# Editing a minibinder against an Aminiphilus Hpt domain-containing protein

The target is an Hpt domain-containing protein from Aminiphilus, possibly a single domain of it.

Target sequence: MDDGHGENGPAAAVDVEELLSLCDDDGEMLDELLRAFAEDEPRLYGALERAFHAEDFESLAKNAHALKGVLAALAAIPGRDLALALERAGRNANLEEVRRIVPLLREELDRVSRALHVLEGALPHDTSA

Starting binder: MPKYERRANLVVKPSIKIAKRRDFKYELKTFGKGDKARYIVAFWNDEGDRLVIYIKKDGVELEVKGKSEKMKELLKKVKVLLTVLLGVN

In silico complex, binder last:
Amino acid sequence: MDDGHGENGPAAAVDVEELLSLCDDDGEMLDELLRAFAEDEPRLYGALERAFHAEDFESLAKNAHALKGVLAALAAIPGRDLALALERAGRNANLEEVRRIVPLLREELDRVSRALHVLEGALPHDTSA
Amino acid sequence: MPKYERRANLVVKPSIKIAKRRDFKYELKTFGKGDKARYIVAFWNDEGDRLVIYIKKDGVELEVKGKSEKMKELLKKVKVLLTVLLGVN
């Protein structure tokens, strides 16, 4: 088993400190953002995957752009970077790059989902409301 | 169906909380019913900052005036809500 150099891989899927700051440390806001991502990610990736199989590079770039925005807003920078690279590959109609990046993005979206799941209920809610 | 009605409202309440913590005043107007509802929320302060969010059935528009740190923080966090909940980029 050779695992010593795997630790040079990607950063954490989500910058948790930044995400909590973006939510103004509000548990209700955090929970709603997490719920929205869980609802939307399958739809956004599904649309991207269909565009990929149809070699519809314009639709692929559009869906990658949407994922890029959501991932950036959630402080999920490694995923945002993959979505950006995919958006660019789609704009350039670079099928080889698209084929390379799509599975990487799927894997990273799973990493993001797992990291966000750990954060469910991590912040207190406003009891006055 | 998720959806726009529930999520549009989910943008408004946190935006107001964020703004109030930073000494913004606000005014909220709601138009229409159900999933056709539209919202206009305006924030302003004594420093001349103003943010207006128009949440329409077919999109979101922002009007921004002022450059204070409080305005920059408010806008940054409102944009997170808009992007994640409403798909605005």

All structures here, and all gains, losses and neutral effects, are computed rather than measured.

## Helix 2 and the binder's tail

The starting binder serves as the template, the best design so far. The first mutant changes L to I at position 81, which rests against target M29, and N to Q at position 89, beside target H65. Owing to these edits, the complex is predicted to weaken sharply. Both new residues keep their partners. Binder V80 gains target A73 and binder K17 loses a salt bridge to target D126, but these shifts hardly explain so large a drop.

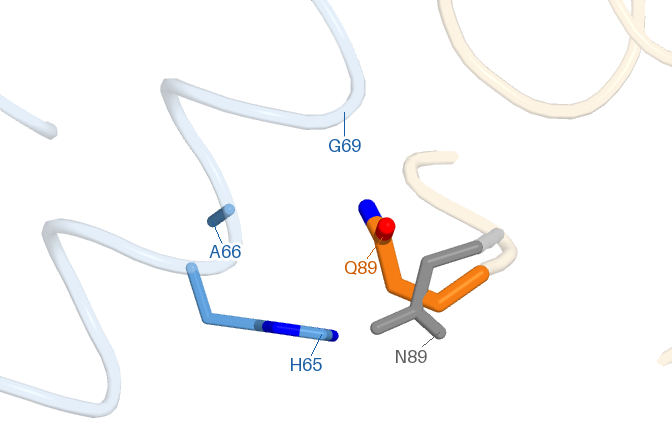
N to Q at binder position 89 near target H65, A66 and G69, with the old side chain gray, the new one orange and target residues blue. The close-ups each come from a single predicted structure, whose polar contacts are dashed; some don't hold up in repeat predictions, and the text doesn't count them.

The next mutant has V to L at position 84, which sits against target L33 and L74, and N to D at position 89, next to target H65. Assessed by prediction, it falls far below the template. No reliable binding arrangement emerges. Leucine may crowd the hydrophobic patch, or the new negative charge may suit this acidic target poorly.

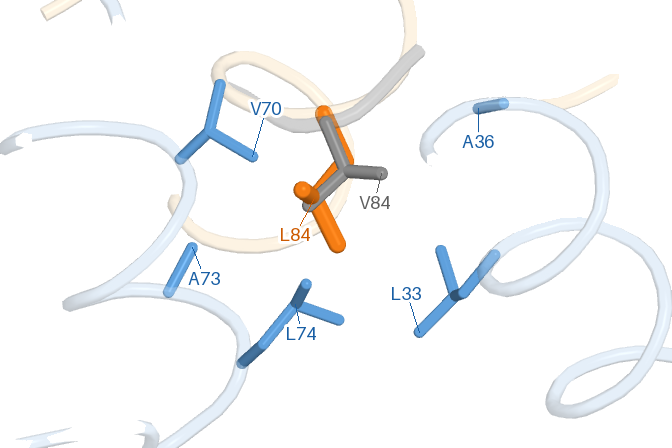
V to L at binder position 84, with target L33, A36, V70, A73 and L74.

V to L at position 84 returns, now with T to M at position 83, which lies across target G69, V70 and A73. This mutant is dropped, with much worse predicted binding. The binder shifts: its M83 touches only target G69, and its L84 trades target L33 and L74 for A73. Binder R7, I18 and L85 also lose packing. The helix probably lies too close to the target here to accept longer side chains.

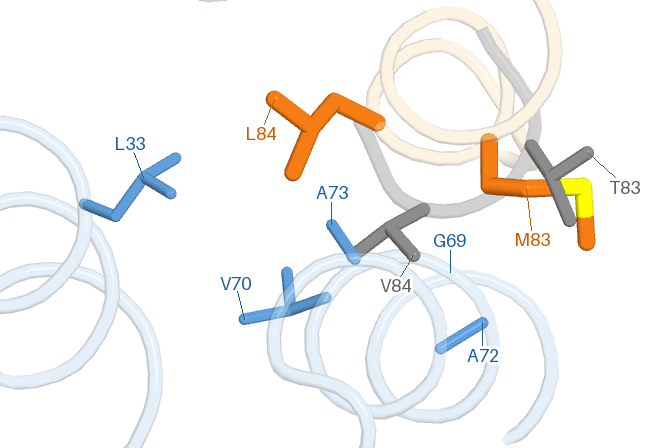
V to L at binder position 84 and T to M at 83, with the old binder laid onto the new pose, near target L33, G69, V70 and A73.

## Charged and hydrophobic contacts on both helices

On helix 1, R to Y at position 7 is paired with R to M at position 22. Binder R7 touches target A36 and forms salt bridges with E39 and D40, while binder R22 bridges to target D24. Introducing these edits is expected to lower binding greatly. The mutant finds no dependable placement, plausibly because it loses a positive charge at each end of the helix.

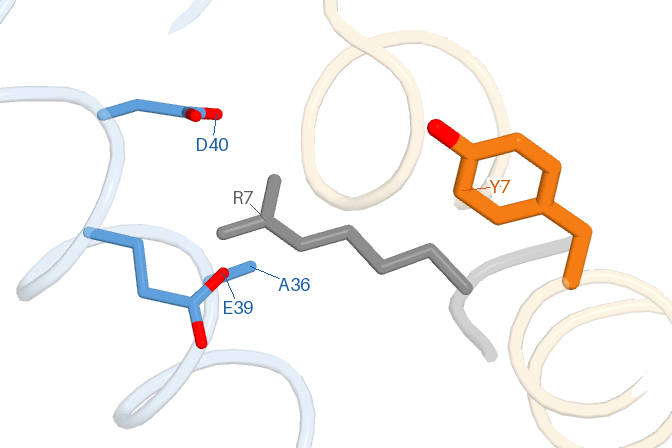
R to Y at binder position 7, with target A36, E39 and D40.

Next come L to V at position 10, which leans on target E32, and K to R at position 76, which pairs with target E18 and touches target L22. In the model, the edits seem to diminish affinity severely. Binder V10 still reaches E32, and R76 keeps the salt bridge but leaves L22. Binder P14 gains target M29, while binder K17 and I18 lose target D126 and D24 respectively. Looser packing may be responsible.

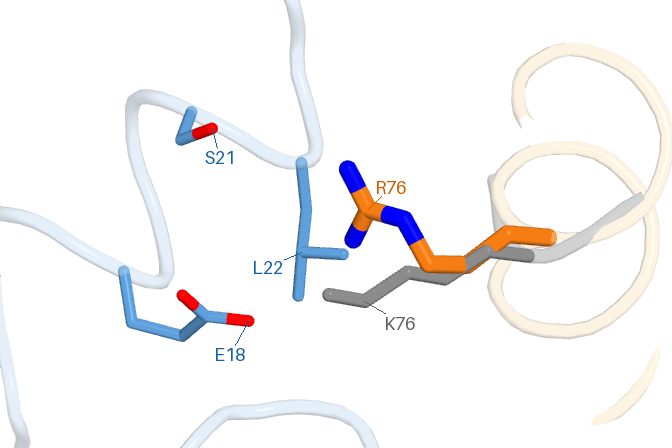
K to R at binder position 76, with target E18, S21 and L22.

Another mutant combines K to R at position 76, facing target E18 and L22, with L to I at position 81, facing target M29. Owing to this pair, the modelled complex weakens. All of those contacts survive, so they do not explain the loss. Neither edit is tested alone.

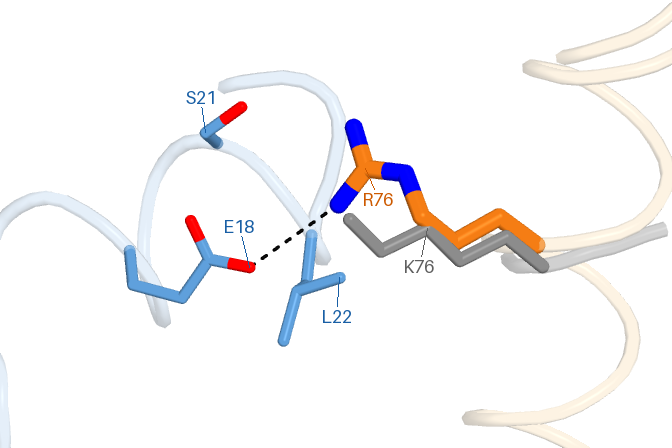
K to R at binder position 76, beside target E18, S21 and L22.

## Around the target's D24 loop

Binder I18 rests on target D24, and binder R22 forms a salt bridge with it. The edits are I to V at position 18 and R to H at position 22. The mutant is predicted to underperform the template by a wide margin. Binder V18 only grazes D24, and H22 holds no lasting contact. Binder K17 loses target D126, and binder K77 loses its hydrogen bond to the backbone of target S21. Both replacements probably lack reach, and histidine is also mostly uncharged.

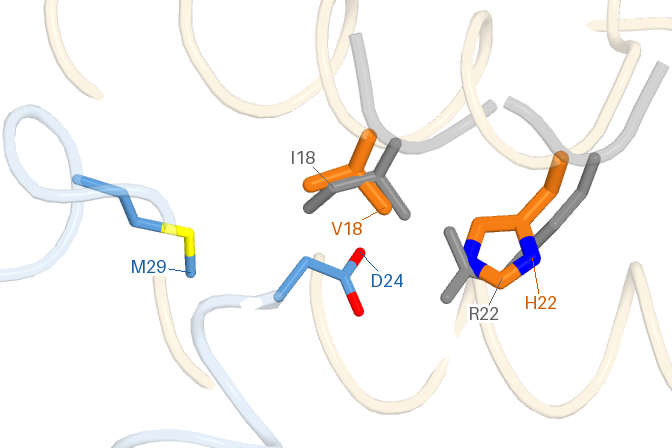
I to V at binder position 18 and R to H at 22, with target D24 and M29.

D to E at position 58, in a loop with no stable target contact, accompanies K to Q at position 77. Binder K77 hydrogen-bonds to the backbone of target S21, lies against L22 and D24, and bridges to D24. This mutant is set aside, as its computed binding is far poorer. Binder E58 stays uninvolved, and Q77 makes only a hydrogen bond to the backbone of target L22. Binder K17, I18 and T83 each lose a contact too. The missing charge beside D24 is the likeliest cause.

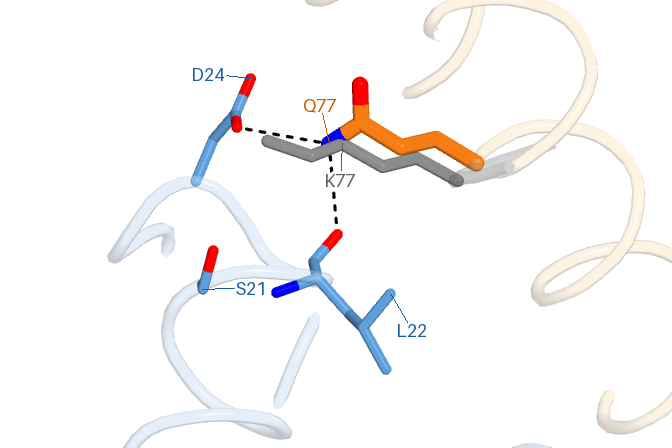
K to Q at binder position 77, with target S21, L22 and D24.

## Beside target L33 and M29

The following edits are P to E at position 2, which has no regular target partner, and L to I at position 85, which touches target L33. Introducing them is predicted to leave binding about the same, and the template stays. Binder E2 remains free and I85 still meets L33, suggesting that either hydrophobic shape serves here.

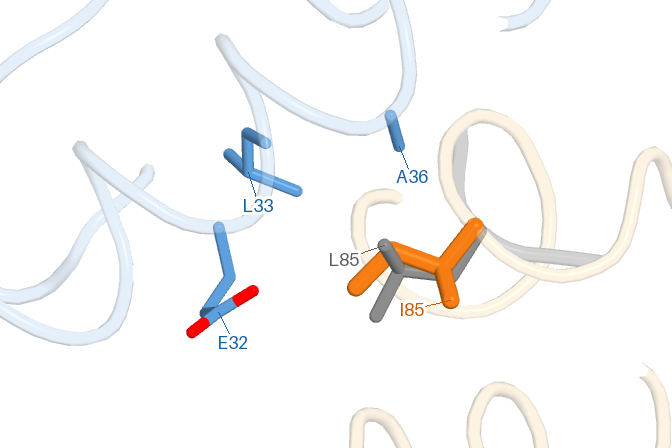
L to I at binder position 85, with target E32, L33 and A36.

I to L at position 18, against target D24, comes with K to A at position 56, a strand residue without lasting target contact. These edits seem to enhance predicted affinity, and the mutant becomes the template, carrying both forward. Binder L18 keeps D24 and also reaches target M29, while A56 makes no persistent contact. Leucine branches farther from the backbone, which probably brings it onto the methionine, though the edit at 56 may also contribute.

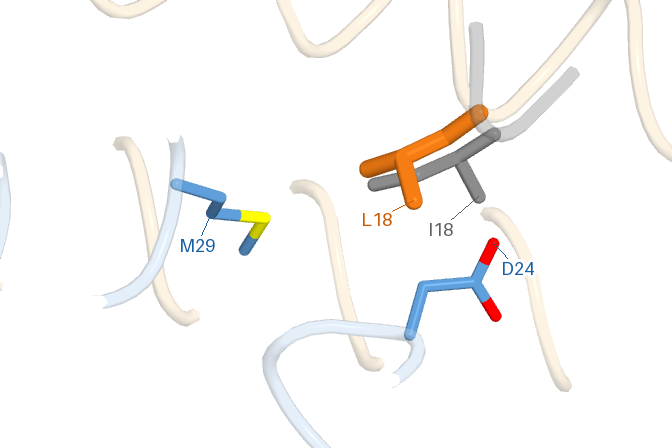
I to L at binder position 18, with target D24 and M29.

## Across the two-helix face

This template receives R to M at position 7, which contacts target A36, E39 and D40, and T to L at position 83, now touching target G69 and A73. Owing to the edits, the complex is expected to weaken drastically. The model cannot place the binder with confidence. Methionine cannot form salt bridges, and leucine may be too bulky for the close approach at 83.

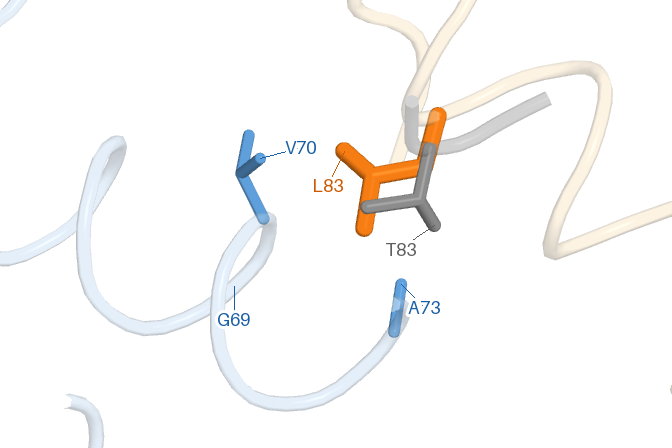
T to L at binder position 83, with target G69, V70 and A73.

L to E at position 18, against target D24 and M29, is joined by K to Y at position 77, which engages target S21, L22 and D24. Assessed computationally, the mutant trails the template badly. Its position on the target is uncertain. Adding an acid near D24 while removing a positive partner probably causes repulsion.

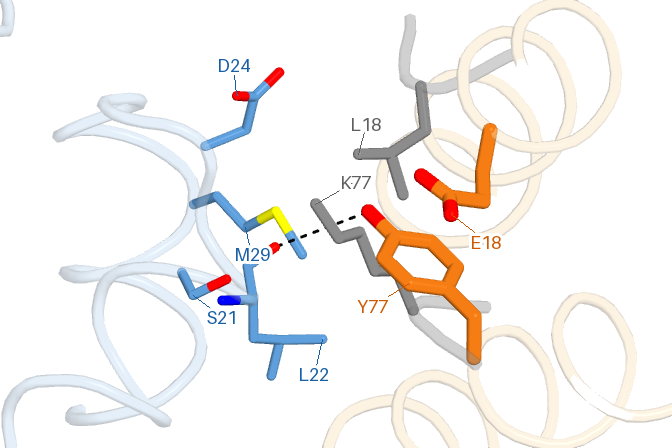
K to Y at binder position 77 and L to E at 18, with target S21, L22, D24 and M29.

Binder R6 forms a salt bridge with target E39, and binder R21 bridges to target D24 and D26 while hydrogen-bonding to the D24 backbone. The edits are R to H at position 6 and R to M at position 21. This mutant is dropped for weaker predicted binding. Neither new residue stays in touch with the target, so lost charge pairing is the probable reason.

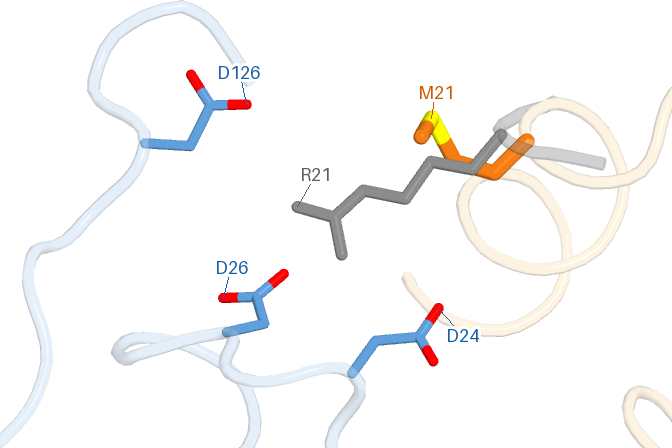
R to M at binder position 21, with target D24, D26 and D126.

Next are K to H at position 17, which pairs with target D26, E28 and D126, and L to S at position 85, against target L33. Introducing both is predicted to lower binding steeply. No trustworthy complex is obtained. Histidine likely serves the acidic cluster poorly, and small, polar serine cannot cover L33 as leucine or isoleucine does.

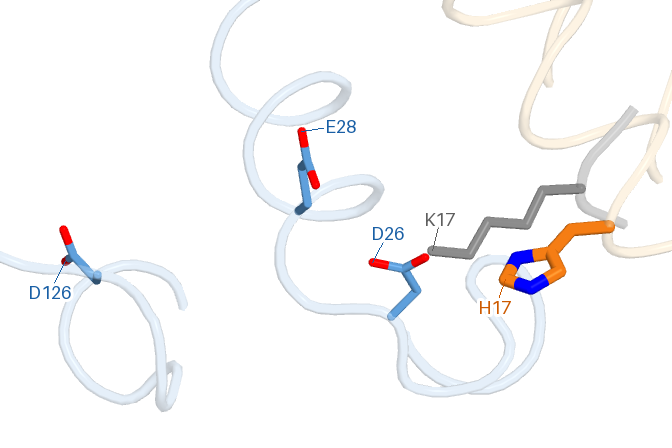
K to H at binder position 17, with target D26, E28 and D126.

R to Y at position 7, facing target A36, E39 and D40, now accompanies R to K at position 21, facing target D24 and D26. The pair seems to diminish modelled affinity greatly. Binder Y7 has no enduring contact, and K21 holds D24 but not D26. Binder R6 loses target E39 and sits near the like-charged target R35, while binder K17 loses target D126. Arginine's broad charged tip may be better at spanning neighbouring acids.

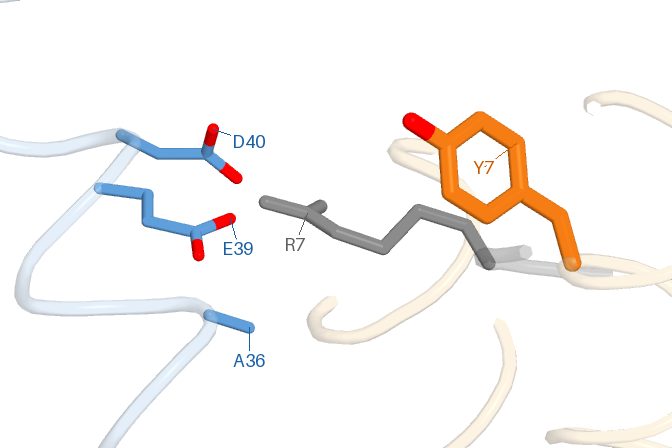
R to Y at binder position 7, beside target A36, E39 and D40.

K to R at position 3, which bridges to target D40 close to target R43, is combined with R to L at position 22, which bridges to target D24. Owing to these edits, the computed complex weakens considerably. Binder R3 keeps the same neighbours, but the leucine at 22 lets go of the target. Binder E73 now lies near the like-charged D24, and binder R21 and K17 lose target D26 and D126 respectively. The acidic loop appears short of positive partners.

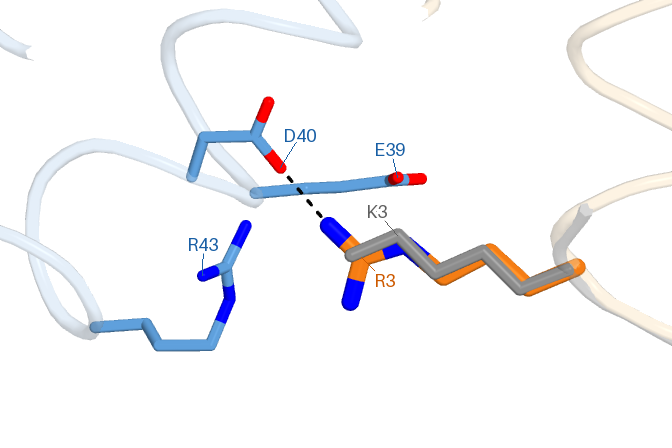
K to R at binder position 3, with target E39, D40 and R43.

Two edits shorten side chains on helix 2: K to A at position 77, which engages target S21, L22 and D24, and V to A at position 84, against target L33 and L74. The mutant is predicted to underperform the template heavily. Its binding mode is unresolved. Alanine removes the charge at 77 and probably underfills the patch at 84.

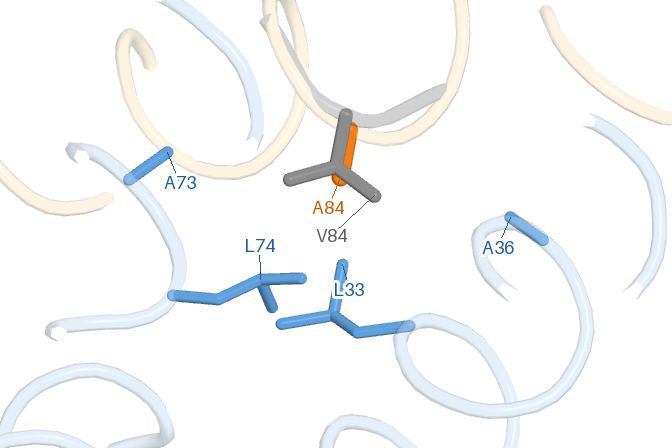
V to A at binder position 84, with the mutant laid onto the earlier design's pose, near target L33, A36, A73 and L74.

P to F at position 14, a helix 1 residue with no consistent target contact, is paired with K to R at position 77, facing target S21, L22 and D24. This mutant is a keeper, with better predicted binding, and becomes the template. Binder F14 lies against target E28, M29 and E32. Binder R77 keeps the S21 backbone bond, the L22 contact and the D24 salt bridge, and adds another hydrogen bond to S21. Binder R21 gains packing against target D24 and binder V80 against target A73, although binder K17 loses target D126. The ring probably covers unused surface, and removing proline may steady the helix, but the two edits cannot be credited separately.

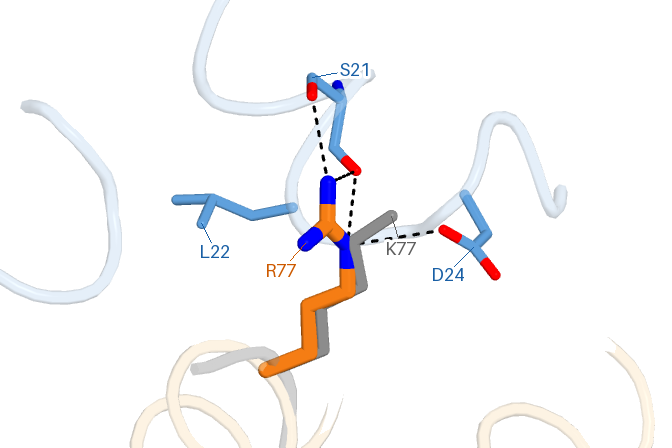
K to R at binder position 77, with target S21, L22 and D24.

## What the target asks of a binder

The best design carries P to F at position 14, I to L at 18, K to A at 56 and K to R at 77. It is predicted to bind far better than the starting binder, with a confidently modelled interface.

Final binder: MPKYERRANLVVKFSIKLAKRRDFKYELKTFGKGDKARYIVAFWNDEGDRLVIYIAKDGVELEVKGKSEKMKELLKRVKVLLTVLLGVN

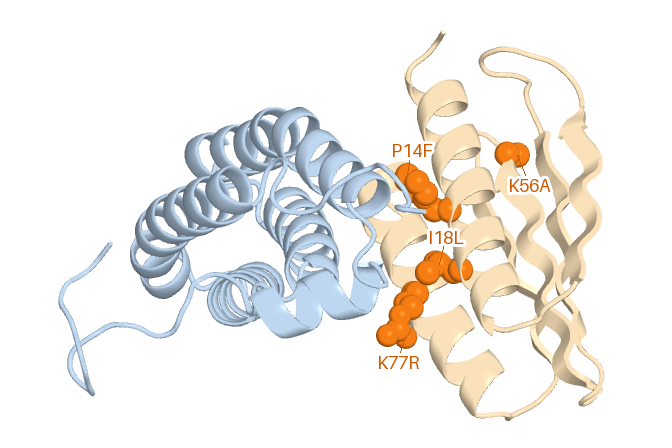
The whole final complex, with the target pale blue, the binder pale orange and side chains that differ from the start as orange spheres.

Because every mutant combines edits, the preferences at single positions are inferences. The predictions favor long, positive side chains facing the target's acids. Binder R6 and R7 meet target E39, with R7 also reaching D40. Binder K17, R21, R22 and R77 surround target D24 and D26, and binder K76 pairs with target E18.

They also favor closely fitted hydrophobic packing. Binder F14, L18 and L81 cover target M29, binder V80 meets target L22 and A73, and leucine or isoleucine at binder position 85 suits target L33. Compact T83 and V84 on the binder suit the close approach to target G69, V70, A73, L33 and L74.

The predictions argue against neutralizing those positive residues, placing an acid near target D24, enlarging binder positions 83 or 84, shrinking 18 or 84, or making 85 small and polar.